# Redesigning a minibinder for a PARCEL domain protein

The target is a PARCEL domain protein from Mycoplasma leachii, or possibly one domain of it.

Target sequence: MFYSAKSFNQNISSWNISNVVNMSAMFFEAEKFNQPIDNWNVSKVTDMDFLFDGAITFNQNINDWKTDSLTDLTYTFRSAISFNQPLNKWDVSKVKSMDGMFTEATSFNQDISSWNTSNV

Starting minibinder: MREWEKRFKKLLSEEEFEEFVEIVEEAEEKGYEVKVANNGVIKGRDPKENGKDIPLKNYPVEPQ

Here is the predicted structure of the unmutated complex.
């Protein structure tokens, strides 16, 4: 059985993310993945570039993630065609790139006007 | 044996590990600068792109 990202859809709510700094591409092309991860402690994460790039079924609410250390959102939801959850609570004040963050994220329709993008 | 080879040989089935190694070696043959992340993402710097490592393949594993 292949464990490639395309078939990956196991419950990973118990994974310990509390020491993770770099989440880059963790769900890249995880086409089937749609499990709850709202409880993850992402407070040390600086890199979420490509995180859900091509995660075409993902639609979990991650608005409560504490993103205080986040600096890179390049392509985070590119082609995440089902994603439509609020992100207004994310702290993006230290983010330096959002290039292509929502490219082809065709279902996304949430208010992010509260975001402080002064370092982009 | 590289450090990522030791780690993923333990985590993946023999067939998956052979595929994982083949993907890395094929990318290196094409001139990519290849990095293997702790979470199972294979990244390469595309010779036509400036400075950004891009994901090539993903075998999701719990990060250390």
């Amino acid at each position: 059985m292949f464990y490639s990202a395309k078939s990956f859809n196991q419950n990973i709510s118990s994974w310990n993310i509390s020491n993770v700094v770099n989440m880059s591409a963790m769900f890249f092309e995880a086409e089937k993945f749609n499990q709850p991860i709202d409880n993850w402690n992402v407070s040390k994460v600086t890199d979420m570039d490509f995180l859900f790039d091509g995660a075409i079924t993902f639609n979990q609410n991650i608005n409560d993630w504490k993103t205080d250390s986040l600096t890179d959102l390049t392509y985070t939801f590119r082609s995440a065609i089902s994603f439509n959850q609020p992100l207004n609570k994310w702290d993006v004040s230290k983010v330096k790139s959002m290039d292509g963050m929502f490219t082809e994220a065709t279902s996304f329709n949430q208010d992010i006007s509260s975001w402080n993008t002064s370092n982009v | 044996m590289r450090e990522w080879e030791k780690r993923f040989k333990k985590l993946l089935s023999e067939e998956e590990f052979e595929e994982f190694v083949e993907i890395v070696e094929e990318a290196e043959e094409k001139g990519y600068e290849v990095k293997v992340a702790n979470n199972g993402v294979i990244k390469g710097r595309d010779p036509k792109e400036n400075g950004k490592d891009i994901p090539l393949k993903n075998y999701p594993v719990e990060p250390q």

Every structure and outcome described here was predicted by a computer model, and none was measured in a lab.

Round 1. The binder received Val41→Leu/Lys57→Gln. Val41, on its second strand, rested against target Ala25, while Lys57, on the third, grazed target Ser4 and Phe28. The pair came out far behind the starting design in the prediction, with no reliable binding pose. Leucine may be too long for the space beside Ala25, though the loss of lysine could also be responsible.

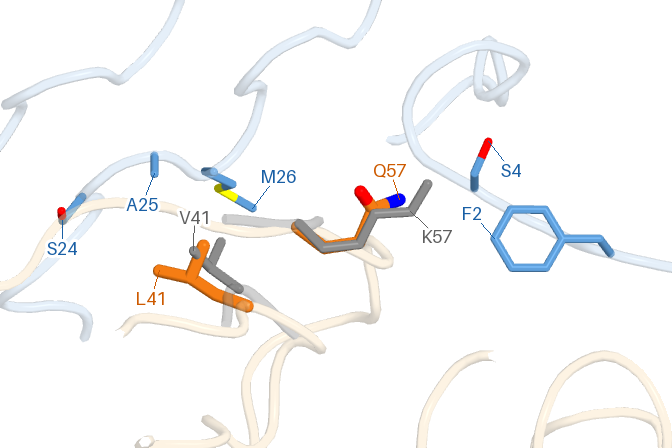
Val41→Leu/Lys57→Gln near target Ser4 and Ala25, with old side chains in gray, new ones in orange and target residues in blue. Here and below, any dashes link polar atoms that lie close in one sampled model; the description keeps to bonds found in a majority of the models.

Round 2. Next came Glu16→Asp/Tyr59→Phe. Glu16, in the binder's second helix, lay against target Tyr3, and Tyr59, on the third strand, against target Ser4. This design was superior by the score and became the current lead. Asp16 hydrogen-bonded to the Tyr3 backbone and Phe59 kept the Ser4 contact, although binder Asn58 stopped packing against target Phe28. The shorter acid may position its carboxylate better, but the two substitutions were not tested separately.

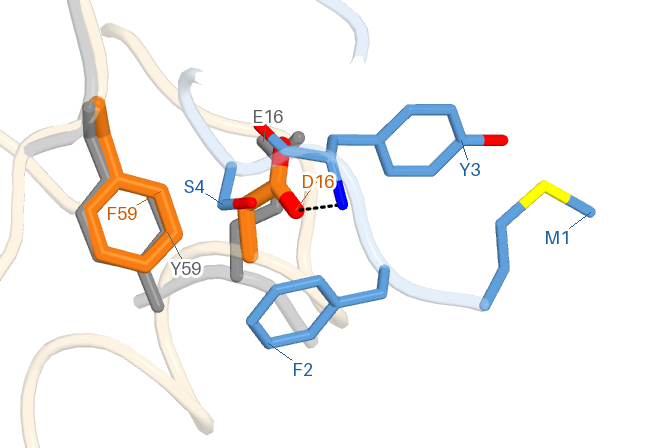
Glu16→Asp/Tyr59→Phe beside target Phe2, Tyr3 and Ser4.

Round 3. Phe59→Val/Pro60→Val altered the junction of the binder's third strand and tail, where Phe59 touched target Ser4 and Pro60 touched target Ala5 and Phe8. The modelled interaction got much weaker, and no convincing complex emerged. Replacing both rings at once may have cost packing surface as well as backbone rigidity.

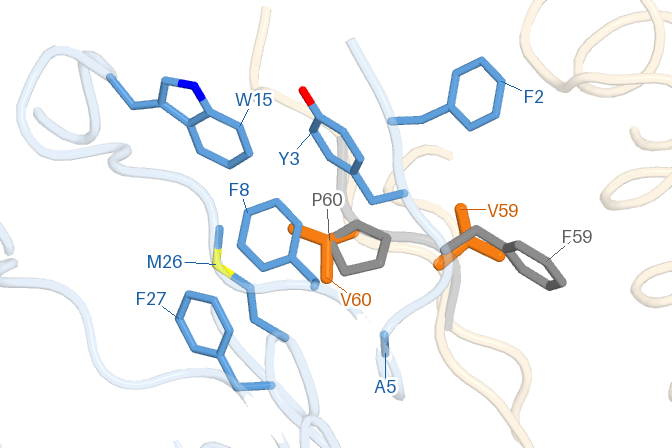
Phe59→Val/Pro60→Val near target Tyr3, Ala5 and Phe8.

Round 4. Phe59→Tyr/Pro63→Lys restored the original residue beside target Ser4 and replaced a tail proline nestled among target Trp15, Ile17, Val20 and Met26. The result was far inferior by the score and could not be placed with confidence. Since the starting design had tolerated Tyr59, the likelier culprit is Lys63, a flexible, charged residue facing a hydrophobic patch.

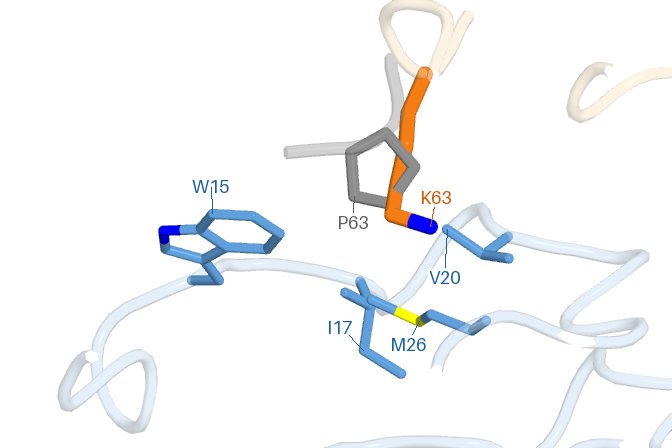
Pro63→Lys with target Trp15, Ile17, Val20 and Met26.

Round 5. Pro55→Asp changed a third-strand residue that sat against target Ala25, Phe28 and Phe50. This alone was expected to hurt badly, leaving no dependable pose. A carboxylate is costly to bury against aromatic rings, and the target's nearby Asp49 may also have repelled it.

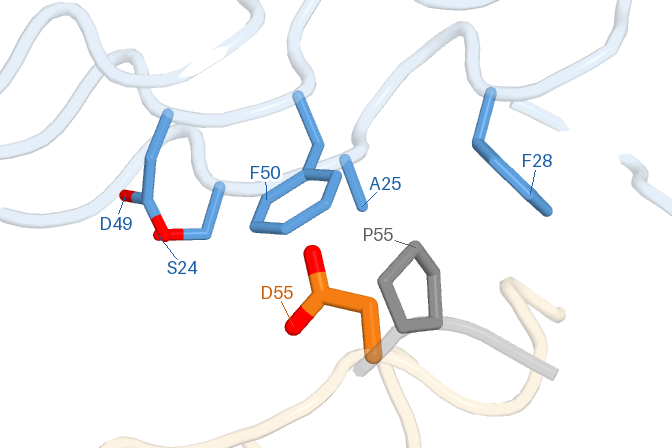
Pro55→Asp among target Ala25, Phe28, Asp49 and Phe50.

Round 6. Glu19→Asp/Lys57→Met involved Glu19, in the second helix, which skimmed target Phe2, and Lys57, which in the current lead lay against target Phe2 and Ser4. The variant fell far behind in the prediction and had no well-defined placement. Shortening a side chain helped by little else to reach Phe2, or removing the lysine's charge, could have mattered, but the contacts cannot distinguish them.

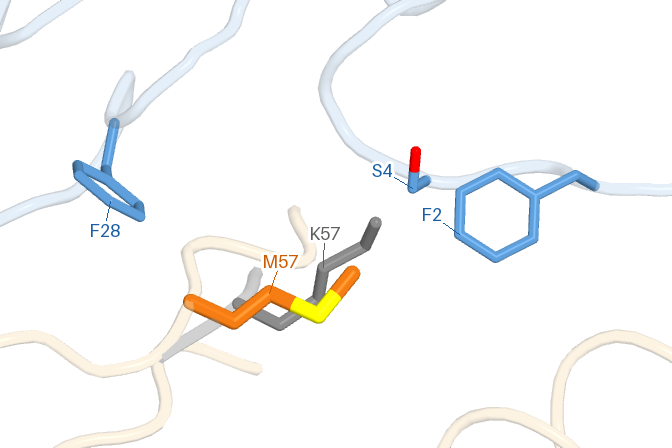
Lys57→Met near target Phe2, Ser4 and Phe28, with the variant overlaid on the earlier design's pose.

Round 7. Ser13→Glu/Glu62→Ser changed two binder loop residues. Ser13 brushed target Tyr3, while Glu62 leaned on target Trp15 and hydrogen-bonded to the backbone of target Asn16. The modelled interaction weakened sharply, and the pose became uncertain. Serine is probably too short to do both of Glu62's jobs, although the new charge at position 13 may have contributed.

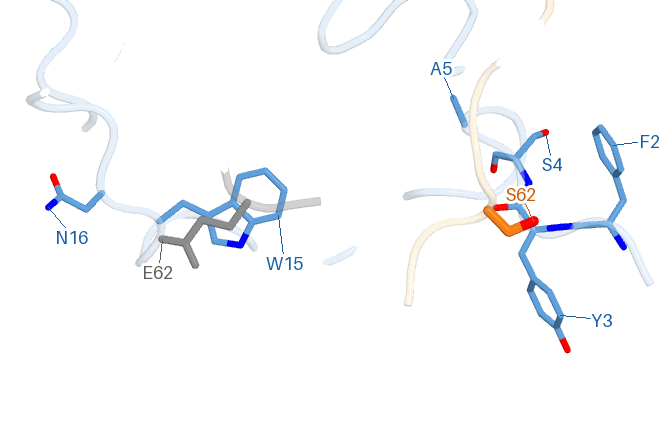
Glu62→Ser near target Trp15 and Asn16, with the variant overlaid on the earlier design's pose.

Round 8. The substitutions were Ala37→Leu/Lys52→Arg. Ala37, on the first strand, had no consistent target contact, while Lys52, in a loop, formed salt bridges with target Asp49 and Asp72 and lay against target Phe50 and Thr74. The pair came out ahead in the prediction and became the current lead. Arg52 kept the salt bridges and added a hydrogen bond to Thr74, and Leu37 just reached target Asn22 and Ser24. Elsewhere, binder Asn39 hydrogen-bonded to the Ser24 backbone and binder Asn58 regained its packing on target Phe28. Arginine's broad, positive head plausibly suits this acidic site, though Leu37 may share the credit.

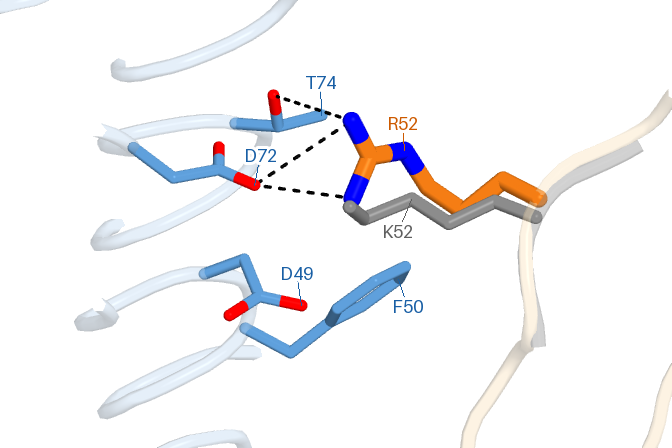
Lys52→Arg with target Asp49, Phe50, Asp72 and Thr74.

Round 9. In Pro55→Leu/Val61→Phe, the proline touching target Ala25, Phe28 and Phe50 was replaced along with a tail valine that grazed target Trp15. By the score the design was far inferior, and it lacked a trustworthy pose. Both replacements were hydrophobic, so nonpolar character was apparently not enough. Position 55 may need proline's compact shape, or Phe61 may have been too bulky.

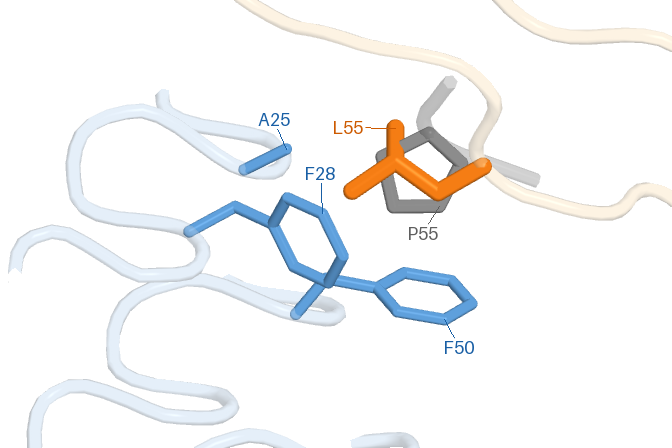
Pro55→Leu against target Ala25, Phe28 and Phe50.

Round 10. Gly44→Val added a side chain at a second-strand position with no regular target contact. The modelled interaction got stronger, and this design took over as the current lead. Val44 did not engage the target either, and binder Lys57 lost a contact with target Tyr3, so the contacts do not explain the gain. Valine favors strands far more than glycine does and may have steadied the binder's sheet.

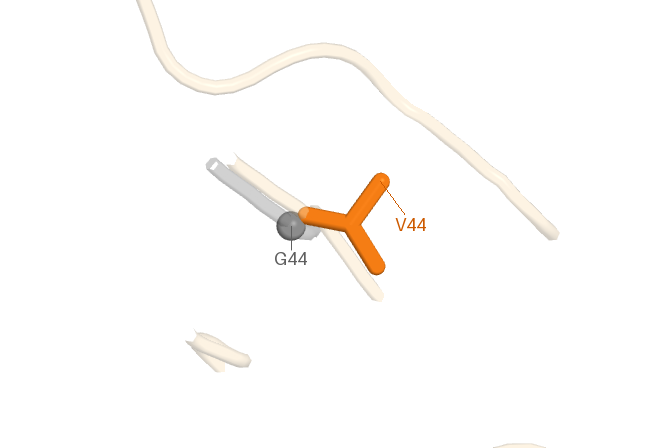
Gly44→Val, with no target residue close enough to be drawn.

Round 11. Val61→Ile slightly enlarged the tail residue at the edge of target Trp15. It landed far behind the current lead in the prediction. Ile61 still only grazed Trp15, while binder Asn58 lost its backbone hydrogen bond with target Ala5 and its packing on target Phe28. Even a little extra bulk here may shift the neighboring strand.

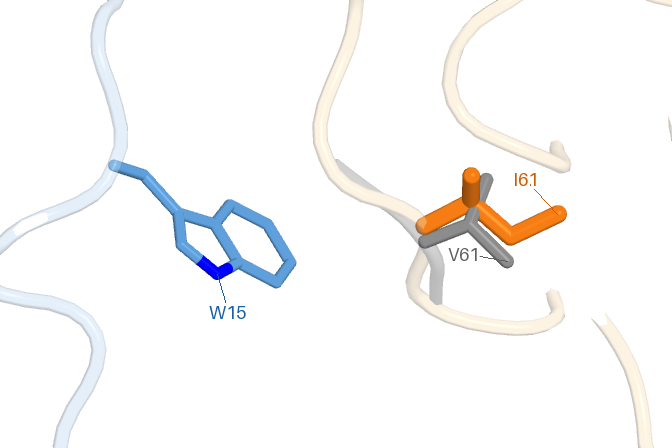
Val61→Ile beside target Trp15.

Round 12. Glu22→Lys/Glu49→Lys reversed two binder charges, in the second helix and a loop, where neither residue made lasting target contact. The score was essentially unchanged, and the current lead stayed. The lysines also remained clear of the target, suggesting that charge at these positions matters little.

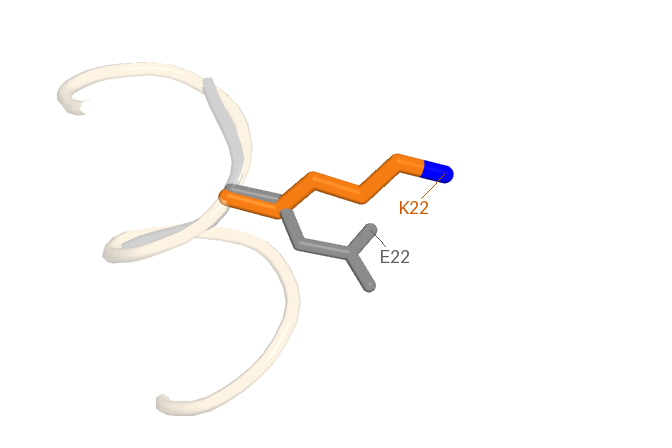
Glu22→Lys, with no target residue within drawing range.

Round 13. Pro60→Ile replaced the tail proline resting on target Ala5 and Phe8. The substitution was expected to hurt. Ile60 kept those contacts and also reached target Trp15 and Phe27, but binder Asn58 lost both its packing and its backbone hydrogen bond with Ala5. Proline probably holds the chain in a shape that supports Asn58, which the added hydrophobic contact could not make up for.

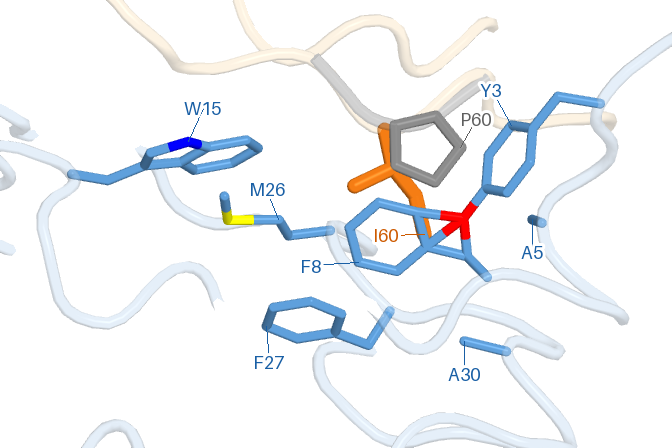
Pro60→Ile among target Ala5, Phe8, Trp15 and Phe27.

Round 14. Glu19→Phe changed a helix residue that by now lay against target Phe2. The modelled interaction became far weaker, with no credible pose. Although two aromatic rings can pack well together, this site may depend on glutamate's particular reach and polarity.

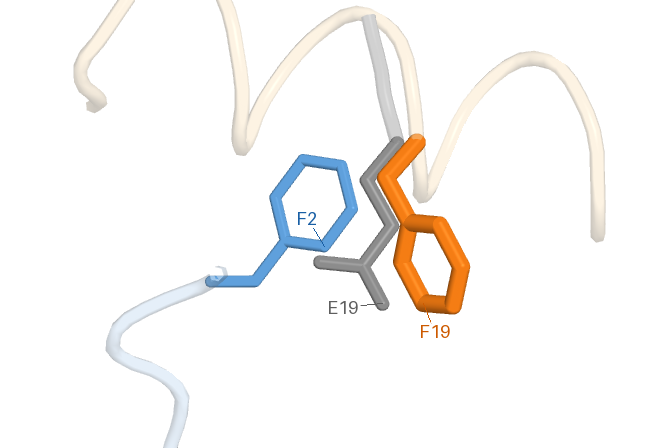
Glu19→Phe beside target Phe2, with the variant overlaid on the earlier design's pose.

Round 15. Glu19→Leu/Pro60→Asp replaced the binder's contact with target Phe2 and its proline against target Ala5 and Phe8. The design was far inferior by the score, and its placement was unreliable. Each position had already fared poorly when changed alone, so either could be responsible. Asp60 would also put a charge against a nonpolar surface.

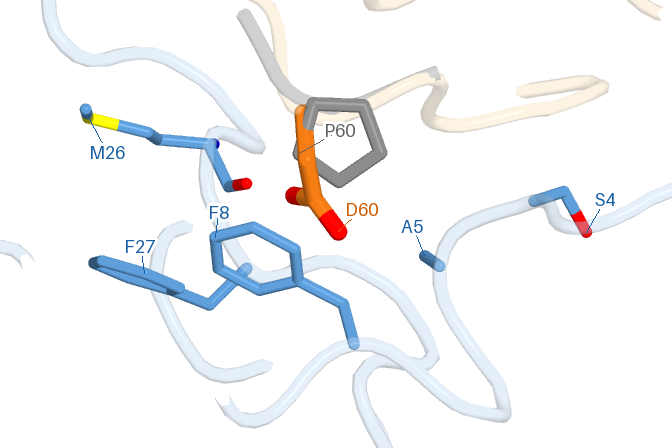
Pro60→Asp near target Ala5 and Phe8, with the variant overlaid on the earlier design's pose.

Round 16. Val41→Leu/Arg52→Asp changed the valine on target Ala25 and the arginine that bridged target Asp49 and Asp72 and contacted target Phe50 and Thr74. The combination was expected to hurt severely and yielded no settled complex. Asp52 would likely turn attraction into repulsion, but Leu41 had also featured in the steep decline of round 1, so the cause remains open.

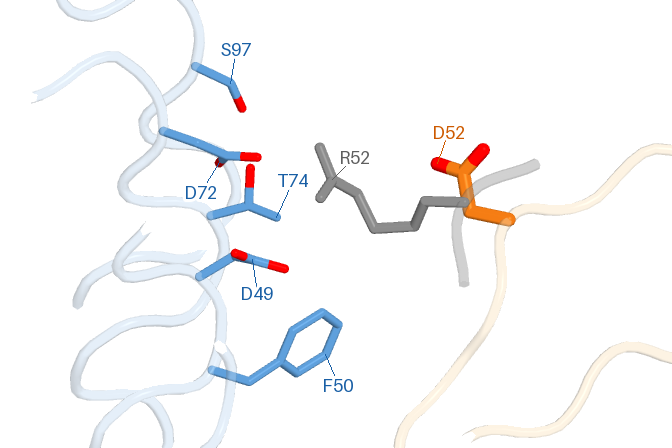
Arg52→Asp facing target Asp49, Phe50, Asp72 and Thr74.

Round 17. Glu62→Pro altered the tail residue that lay on target Trp15 and hydrogen-bonded to the target's Asn16 backbone. It came out far behind in the prediction. Pro62 still touched Trp15 but lost the hydrogen bond. Binder Asn58 also lost its backbone bond with target Ala5 and its packing on target Phe28, and binder Pro63 slipped off target Met26. Losing the polar anchor while constraining the backbone probably displaced the tail.

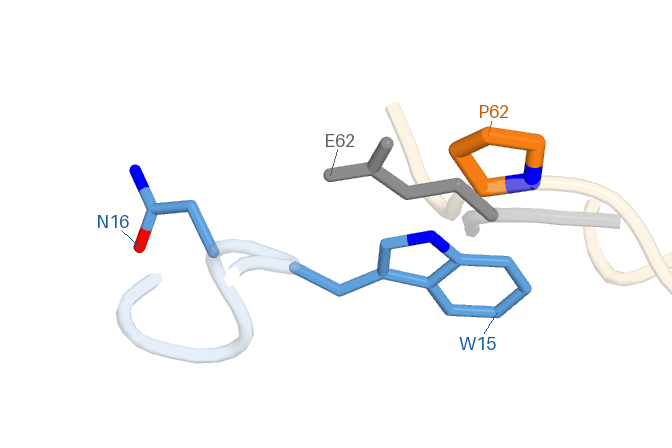
Glu62→Pro with target Trp15 and Asn16.

Round 18. Leu37→Ile/Val61→Lys changed the first-strand leucine, now resting on target Ser24, and the valine skimming target Trp15. The modelled interaction was much weaker, and no clear pose survived. Position 61 had been sensitive even to isoleucine, making lysine a reasonable suspect, though the different branching of Ile37 could also matter.

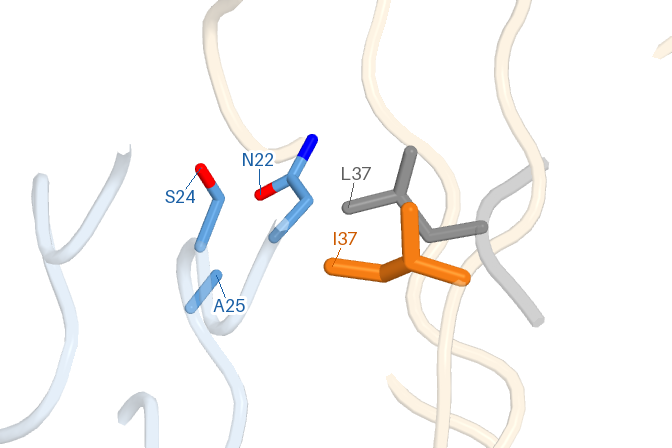
Leu37→Ile near target Asn22, Ser24 and Ala25.

The best design overall came from round 10 and carried Glu16→Asp/Ala37→Leu/Gly44→Val/Lys52→Arg/Tyr59→Phe. It was far superior to the starting design by the score, and its interface was predicted with confidence.

Final minibinder: MREWEKRFKKLLSEEDFEEFVEIVEEAEEKGYEVKVLNNGVIKVRDPKENGRDIPLKNFPVEPQ

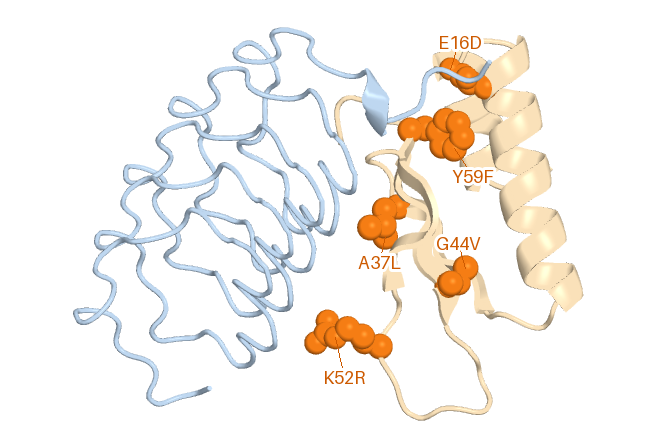
The final complex, with the target in pale blue, the binder in pale orange and side chains that differ from the start as orange spheres.

For this target, the predictions favor compact, rigid binder residues against the hydrophobic loop surfaces: Pro55 on target Ala25, Phe28 and Phe50, Pro60 on target Ala5 and Phe8, and Pro63 on target Trp15, Ile17, Val20 and Met26. Binder Asn58 appears to be a central anchor, hydrogen-bonding to the target backbone at Ala5, Met26 and Phe28. Its bond to Ala5 disappeared in each inferior variant that kept a pose.

The target's acidic patch calls for positive side chains, with binder Arg52 bridging Asp49 and Asp72, and binder Lys43 pairing with Asp49. Exposed target backbone suits polar partners: Asp16 for Tyr3, Asn39 for Ser24 and Glu62 for Asn16. The favored packing around these sites places binder Glu19 on target Phe2, Leu37 on Ser24, Val41 on Ala25 and Phe59 on Ser4, while Val44 may support the sheet from outside the interface.

The predictions argue against putting charges on the hydrophobic patches, replacing the interface prolines, enlarging binder Val61 or giving up the polar side chains of binder Glu19 and Glu62. An acid at binder position 52 also looks risky, though it was never tested alone. Above all, they discourage gaining hydrophobic contact at the expense of Asn58's hold on the target backbone.